Interviewer: What is the target, and where does the binder sit?

Designer: It is a MarR-type helix-turn-helix protein from Cupriavidus. The site spans its strands and the neighbouring helices and loops, and the binder is a helical miniprotein of 64 residues. All the structures and outcomes here come from prediction rather than measurement.

Interviewer: The target sequence is: MSRTTPPPAAFDGYLTQHLARAHAAVQARLEAALAAEGVQVEHWKVLRVLADAHGHAMGEVAQSLLMHPPTLTKLVDKMIAQGLAMRSPDSADNRRVLLYATDQGLELSARLDALVQAHEDSLVHRLGAAKARQLRTLLSTLDETRGPAPG

The starting binder is: MRELREVYEEVVRRDPLFEESPKGRAARRLAEREGPAQLLAFLRAYRENLRAHPEFAERRARRR

Each round is compared with the working design, the best so far. We begin with K23Q and H53Y. What happens?

Designer: The pair is predicted to be harmful, so the starting design stays. Binder Lys23, in helix 2, hydrogen-bonds to the backbone of target Ala53 and Ala101. Binder His53, in a loop, does likewise with target Ala81 and Gly83. The variant cannot be placed reliably. Shorter glutamine or bulkier tyrosine may miss those bonds, but their effects cannot be separated.

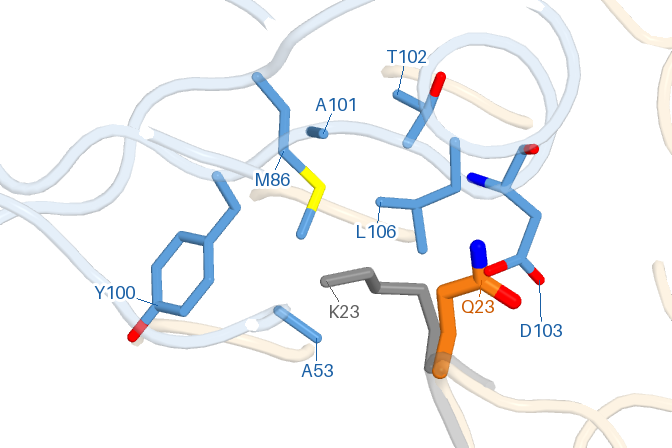
K23Q laid onto the earlier pose, with the old side chain gray, the new one orange, and target residues including Ala53, Ala101 and Asp103 blue. Only one of the repeated predictions is pictured each time, with dashes for its possible hydrogen bonds; the text counts only contacts that most of the models share.

Interviewer: What about P22L, in helix 2?

Designer: It is predicted to be harmful and is dropped. Binder Pro22 rests against target Asp103, and with leucine the binding position becomes uncertain. Proline's rigid ring may help shape the start of this helix.

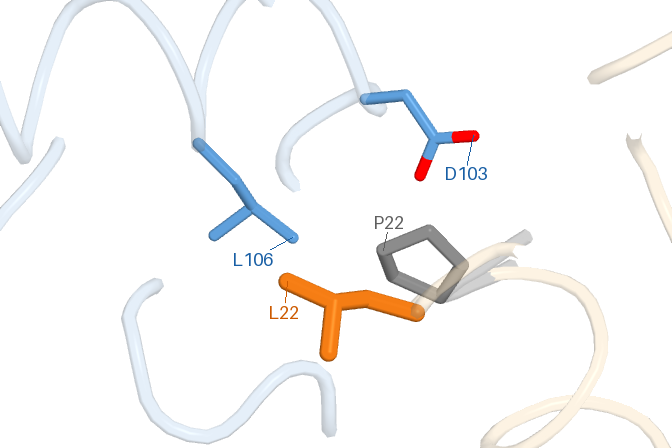
P22L beside target Asp103 and Leu106.

Interviewer: And N49V, in helix 3?

Designer: That swap is predicted to be helpful and enters the working design. Binder Asn49 only grazes target Gly83 and Thr102, whereas valine sits against Met86 and Thr102. A compact nonpolar group probably suits the methionine and the threonine's methyl better than an amide does. The gain comes even though binder Ser21 loses its hydrogen bond to target Asp103, and binder Lys23 its bond to target Ala53.

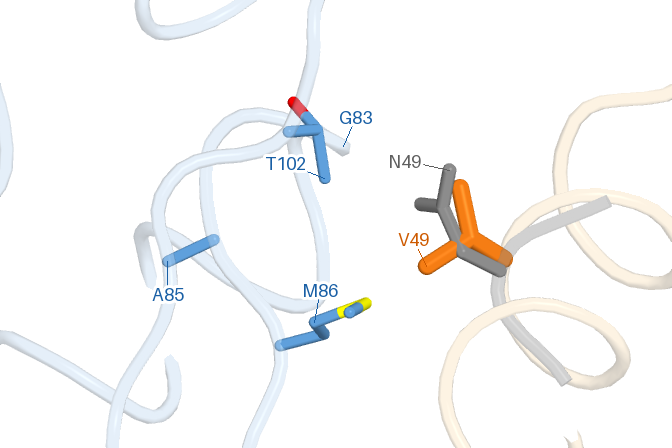
N49V with target Gly83, Met86 and Thr102.

Interviewer: How do A37T and F42Y fare, in the same helix?

Designer: Together they are predicted to be harmful, and neither is kept. Binder Thr37 makes fuller contact with target Ser91 than alanine does, and binder Tyr42 retains phenylalanine's contacts with target Met86 and Tyr100. However, binder Gln38 loses a backbone hydrogen bond to Ser91. That loss, or a hydroxyl entering a largely nonpolar patch, could be the cost.

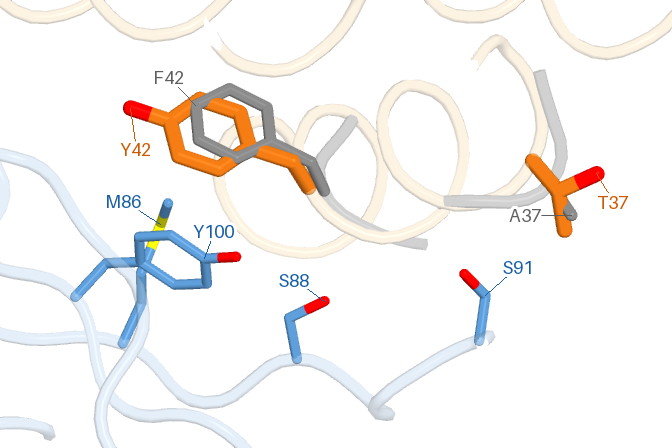
F42Y and A37T facing target Met86, Ser91 and Tyr100.

Interviewer: What does F56H do in helix 4?

Designer: It is predicted to be harmless, with no real gain, so binder Phe56 stays. Either ring lies against target Gly83 and Gln104, which suggests that this spot tolerates a smaller, more polar ring.

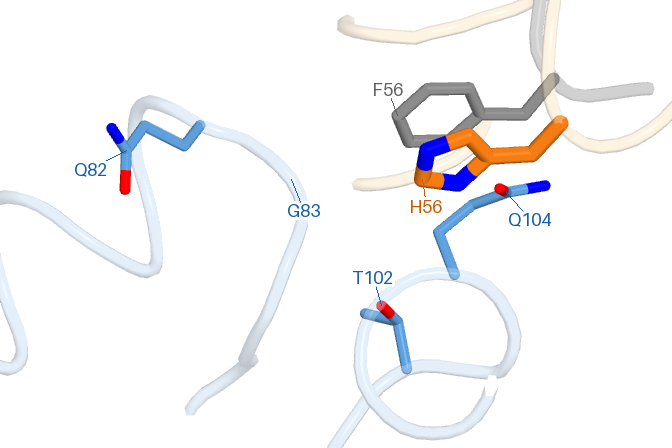
F56H near target Gly83 and Gln104.

Interviewer: Suppose we combine A37V and H53K.

Designer: The combination is predicted to be very harmful and is discarded. Binder Ala37 just brushes target Ser91, while binder His53 combines hydrogen bonds to the target backbone with packing against Gln82 and Gly83. No dependable complex emerges. Flexible lysine may be a poor substitute for the ring, though valine could also unsettle helix 3.

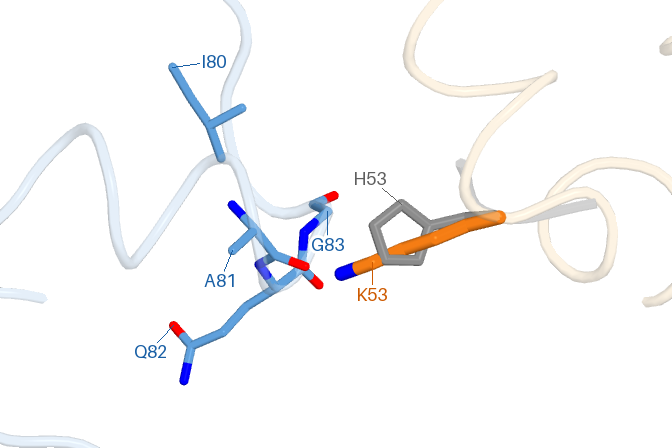
H53K overlaid on the earlier pose, by target Ala81, Gln82 and Gly83.

Interviewer: What about V49Q with F56M?

Designer: This round is predicted to be harmful, leaving the working design unchanged. Binder Val49 contacts target Met86 and Thr102, and binder Phe56 covers target Gly83 and Gln104. Where their replacements sit is unclear. Restoring an amide at 49 may undo the nonpolar fit, but losing the ring at 56 could matter too.

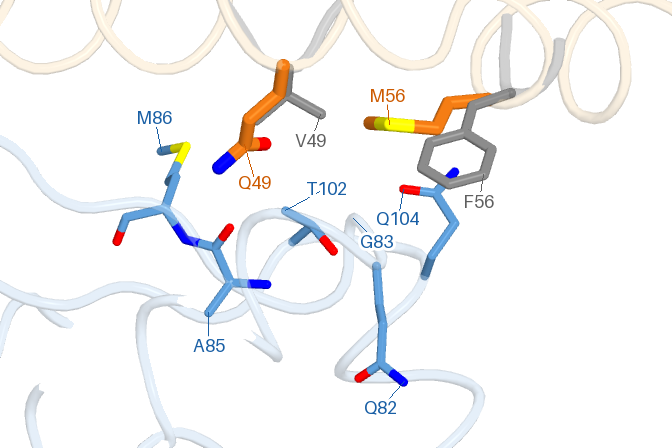
F56M and V49Q laid onto the earlier pose, with target Gly83, Met86, Thr102 and Gln104.

Interviewer: And P22N with Y46F?

Designer: They are predicted to be harmful and are set aside. Binder Pro22 meets target Asp103, and binder Tyr46, in helix 3, leans on target Met86. The variant has no trustworthy placement. Losing proline is a plausible cause, given P22L, but the tyrosine hydroxyl disappears at the same time.

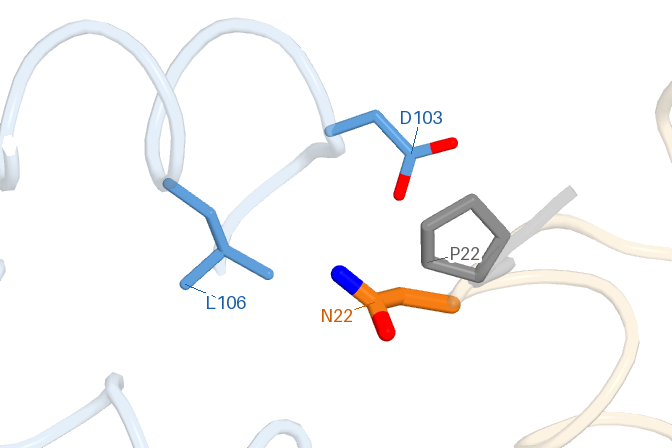
P22N next to target Asp103 and Leu106.

Interviewer: How does helix 4 take F56Y and R60L?

Designer: These swaps are predicted to be very harmful, so neither carries forward. Binder Arg60 forms a salt bridge with target Asp103, which leucine cannot make. Tyrosine also adds a hydroxyl to the ring facing target Gly83 and Gln104. I suspect the lost charge, but the modelled complex is too uncertain to tell.

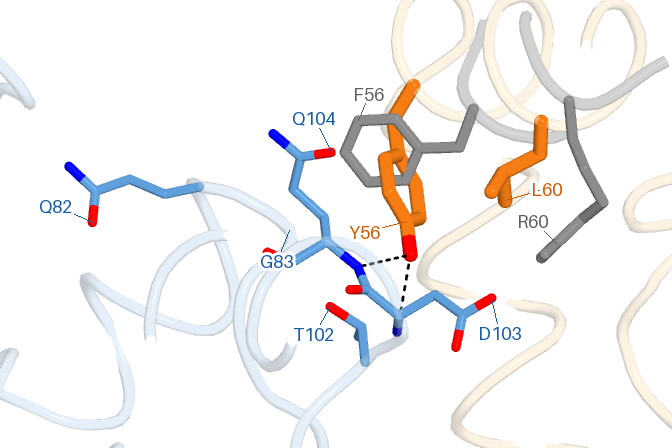
F56Y and R60L with target Gly83, Asp103 and Gln104.

Interviewer: What happens with A45L, in helix 3?

Designer: On its own it is predicted to be very harmful, and alanine stays. The methyl of binder Ala45 nestles against target Met86 and Ser88. With leucine, the binder finds no convincing position. There is probably too little room between helix and strand, even for a side chain whose nonpolar chemistry suits methionine.

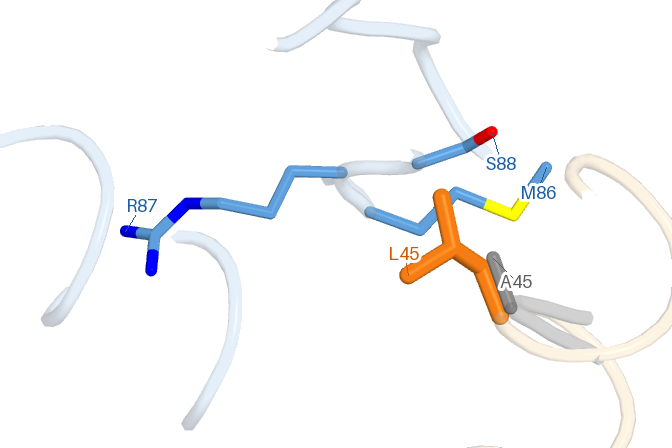
A45L superimposed on the earlier pose, against target Met86, Arg87 and Ser88.

Interviewer: And A37R?

Designer: Arginine there is predicted to be harmless, but brings no advantage and is not adopted. Like alanine, it only skims target Ser91, so this position probably has space to spare. Binder Leu30 gains contact with target Tyr100 without shifting the outcome.

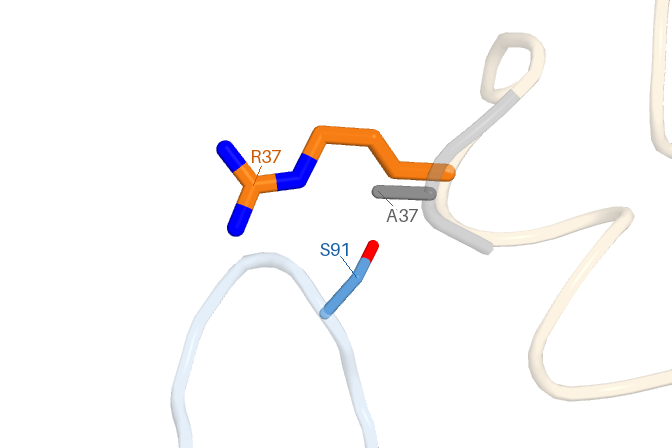
A37R beside target Ser91.

Interviewer: What comes of L30V with A45H?

Designer: The pair is predicted to be very harmful and is rejected. Binder Leu30, in helix 2, hardly reaches target Tyr100, and valine is shorter still. Histidine puts a ring where binder Ala45 fits against target Met86 and Ser88. Crowding would agree with A45L, although there is no reliable structure to show it, and the valine may contribute.

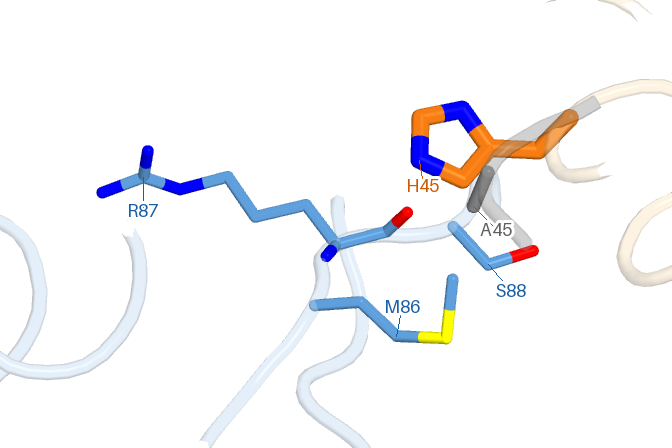
A45H with target Met86, Arg87 and Ser88.

Interviewer: How about R60H alone?

Designer: It is predicted to be harmful, so binder Arg60 remains. The variant's contacts are unresolved, but histidine is shorter and mostly uncharged at neutral pH. It probably cannot replace the salt bridge to target Asp103.

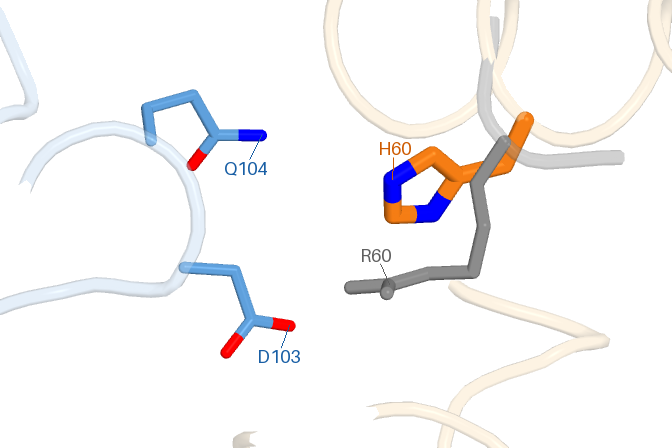
R60H near target Asp103 and Gln104.

Interviewer: What do K23S and L30I do in helix 2?

Designer: They are predicted to be very helpful, and both join Val49 in the working design. Binder Ser23 gives up lysine's bond to the backbone of target Ala101 and its packing against Thr102 and Asp103. It keeps its own backbone bond to Asp103 and adds one from its hydroxyl. Binder Ile30 settles against target Tyr100, which leucine only grazes.

Nearby, binder Ser21 regains its bond to Asp103, and binder Pro22 meets target Leu106. Binder Asp15 also ends up near Asp103, a potential repulsion. Small hydrogen-bond donors around the carboxylate and a closer fit to the tyrosine could both help, so neither swap gets sole credit.

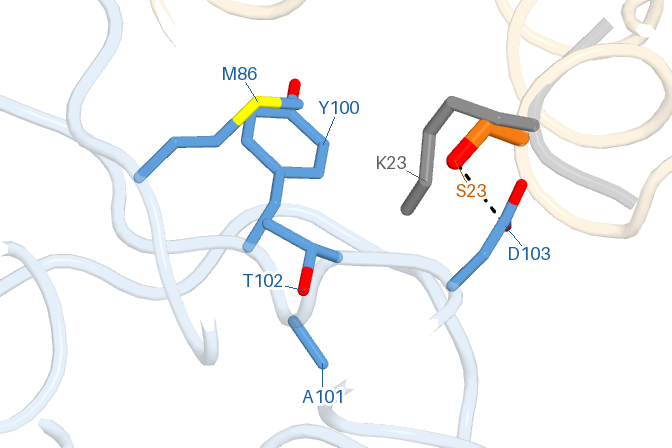
K23S among target Ala101, Thr102 and Asp103.

Interviewer: Staying in helix 2, what about A26I?

Designer: That is predicted to be harmless but no better, so alanine stays. Binder Ala26 scarcely meets target Ala53, while isoleucine rests on both Ala53 and Tyr100. Elsewhere, binder Asp15 is no longer close to target Asp103, but binder Pro22 loses target Leu106, and binder Tyr46 loses a hydrogen bond it makes to Asp103. The gains and losses may cancel.

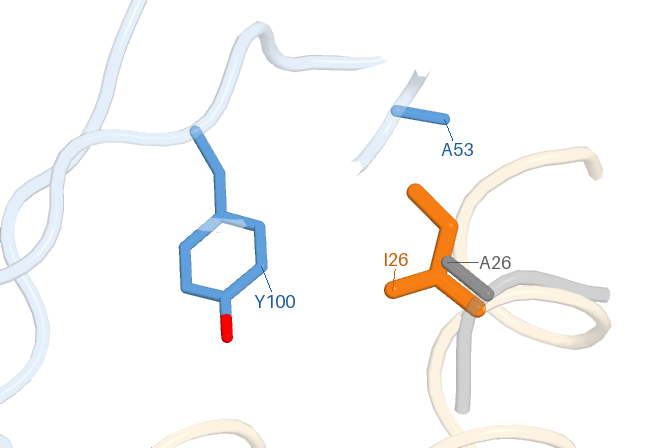
A26I facing target Ala53 and Tyr100.

Interviewer: And Q38V together with F56H?

Designer: This combination is predicted to be harmful and is not kept. Binder Gln38, in helix 3, hydrogen-bonds to target Ser88 and Ser91 and to the backbone of Pro89 and Ser91. Valine leaves only a faint contact with Ser91. Binder His56 preserves the ring's packing and adds a bond to target Gln104. Since F56H alone is neutral in an earlier working design, losing glutamine is the likelier cause.

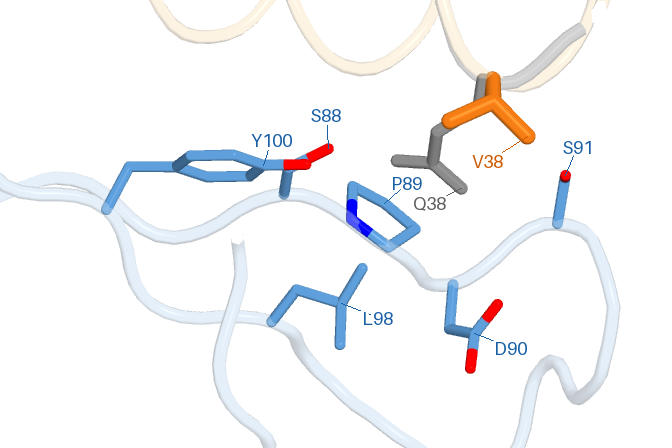
Q38V by target Ser88, Pro89 and Ser91.

Interviewer: How do P22M and F56L fare?

Designer: They are predicted to be harmful, and the working design stands. Binder Met22 still touches target Leu106, but trades proline's packing against Asp103 for a backbone hydrogen bond. Binder Leu56 keeps target Gln104 and loses Gly83. Binder Ser21 and Tyr46 also lose their bonds to Asp103, and relief from the nearby charge of binder Asp15 apparently does not compensate. Either swap could be responsible.

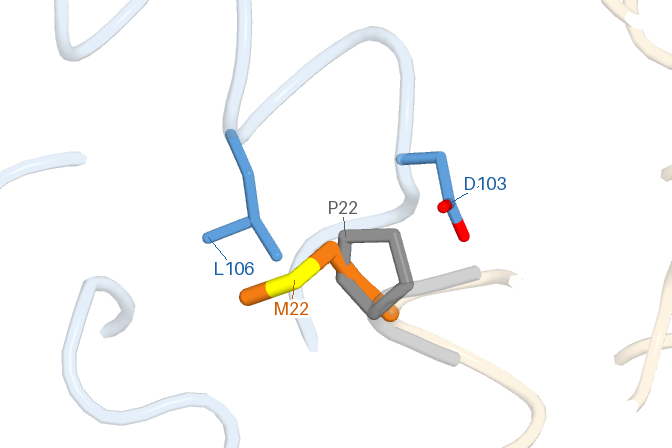
P22M alongside target Asp103 and Leu106.

Interviewer: What about A41G, in helix 3?

Designer: Glycine is predicted to be harmless, with no gain to carry forward. Binder Ala41 lightly touches target Ser88 and Pro89, and glycine brushes only Ser88, while binder Phe42 gains a backbone bond to that serine. The methyl seems to contribute little.

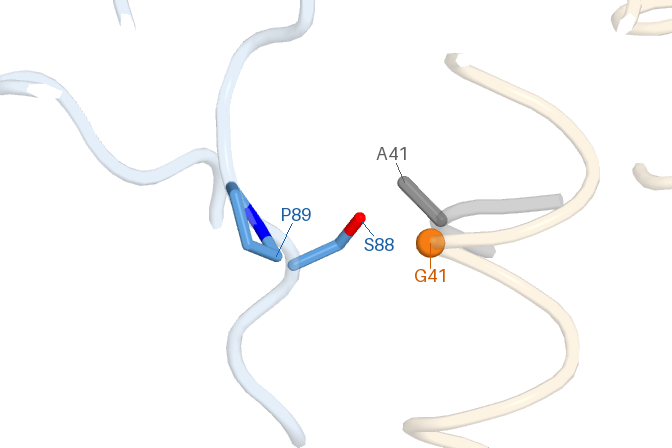
A41G near target Ser88 and Pro89.

Interviewer: And Q38E?

Designer: The swap is predicted to be harmful, so binder Gln38 stays. Glutamate still touches and hydrogen-bonds to target Ser91, but the bonds to Ser88 and the target backbone disappear. The likely reason is that glutamine's amide can donate hydrogen bonds to backbone carbonyls, whereas a carboxylate of similar size can only accept them.

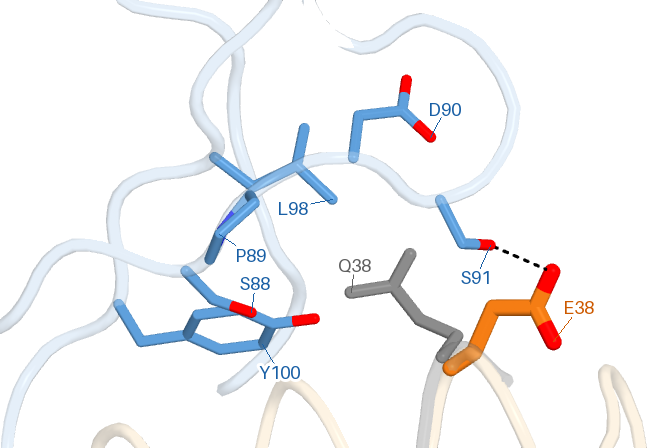
Q38E with target Ser88, Pro89, Asp90 and Ser91.

Interviewer: Which design comes out best overall?

Designer: The one carrying K23S, L30I and N49V, which is predicted to be far better than the start and has a confidently modelled interface.

Its sequence is: MRELREVYEEVVRRDPLFEESPSGRAARRIAEREGPAQLLAFLRAYREVLRAHPEFAERRARRR

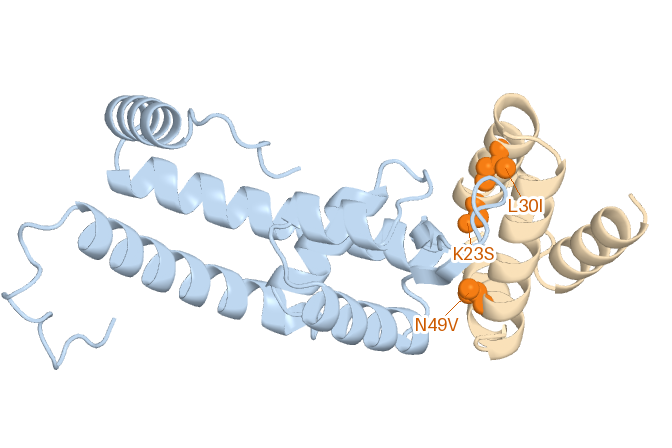
The whole final complex, with the target pale blue, the binder pale orange, and the side chains changed by K23S, L30I and N49V as orange spheres.

Interviewer: So what does this target want from a binder?

Designer: The predictions favor closely fitted nonpolar surfaces over target Met86, Tyr100 and Thr102, supplied by binder Ile30, Phe42, Ala45, Tyr46 and Val49. Position 45 appears to need a small side chain, and 49 a compact nonpolar one.

Around target Asp103, they favor hydroxyls from binder Ser21, Ser23 and Tyr46, proline at 22, and the long, positive Arg60. Binder Gln38 offers an amide to the target stretch from Ser88 to Ser91, while rings at binder positions 53 and 56 cover target Gly83 and its surroundings. Binder Arg63 pairs with target Glu107, and binder Arg29 bonds to the backbone of target Ala53, though no swap tests either.

The predictions argue against bulk at 45, replacing Pro22, removing the charge at 60, or putting an acid at 38. There is some freedom at 26, 37, 41 and 56, but extra contact alone is no promise of stronger predicted binding.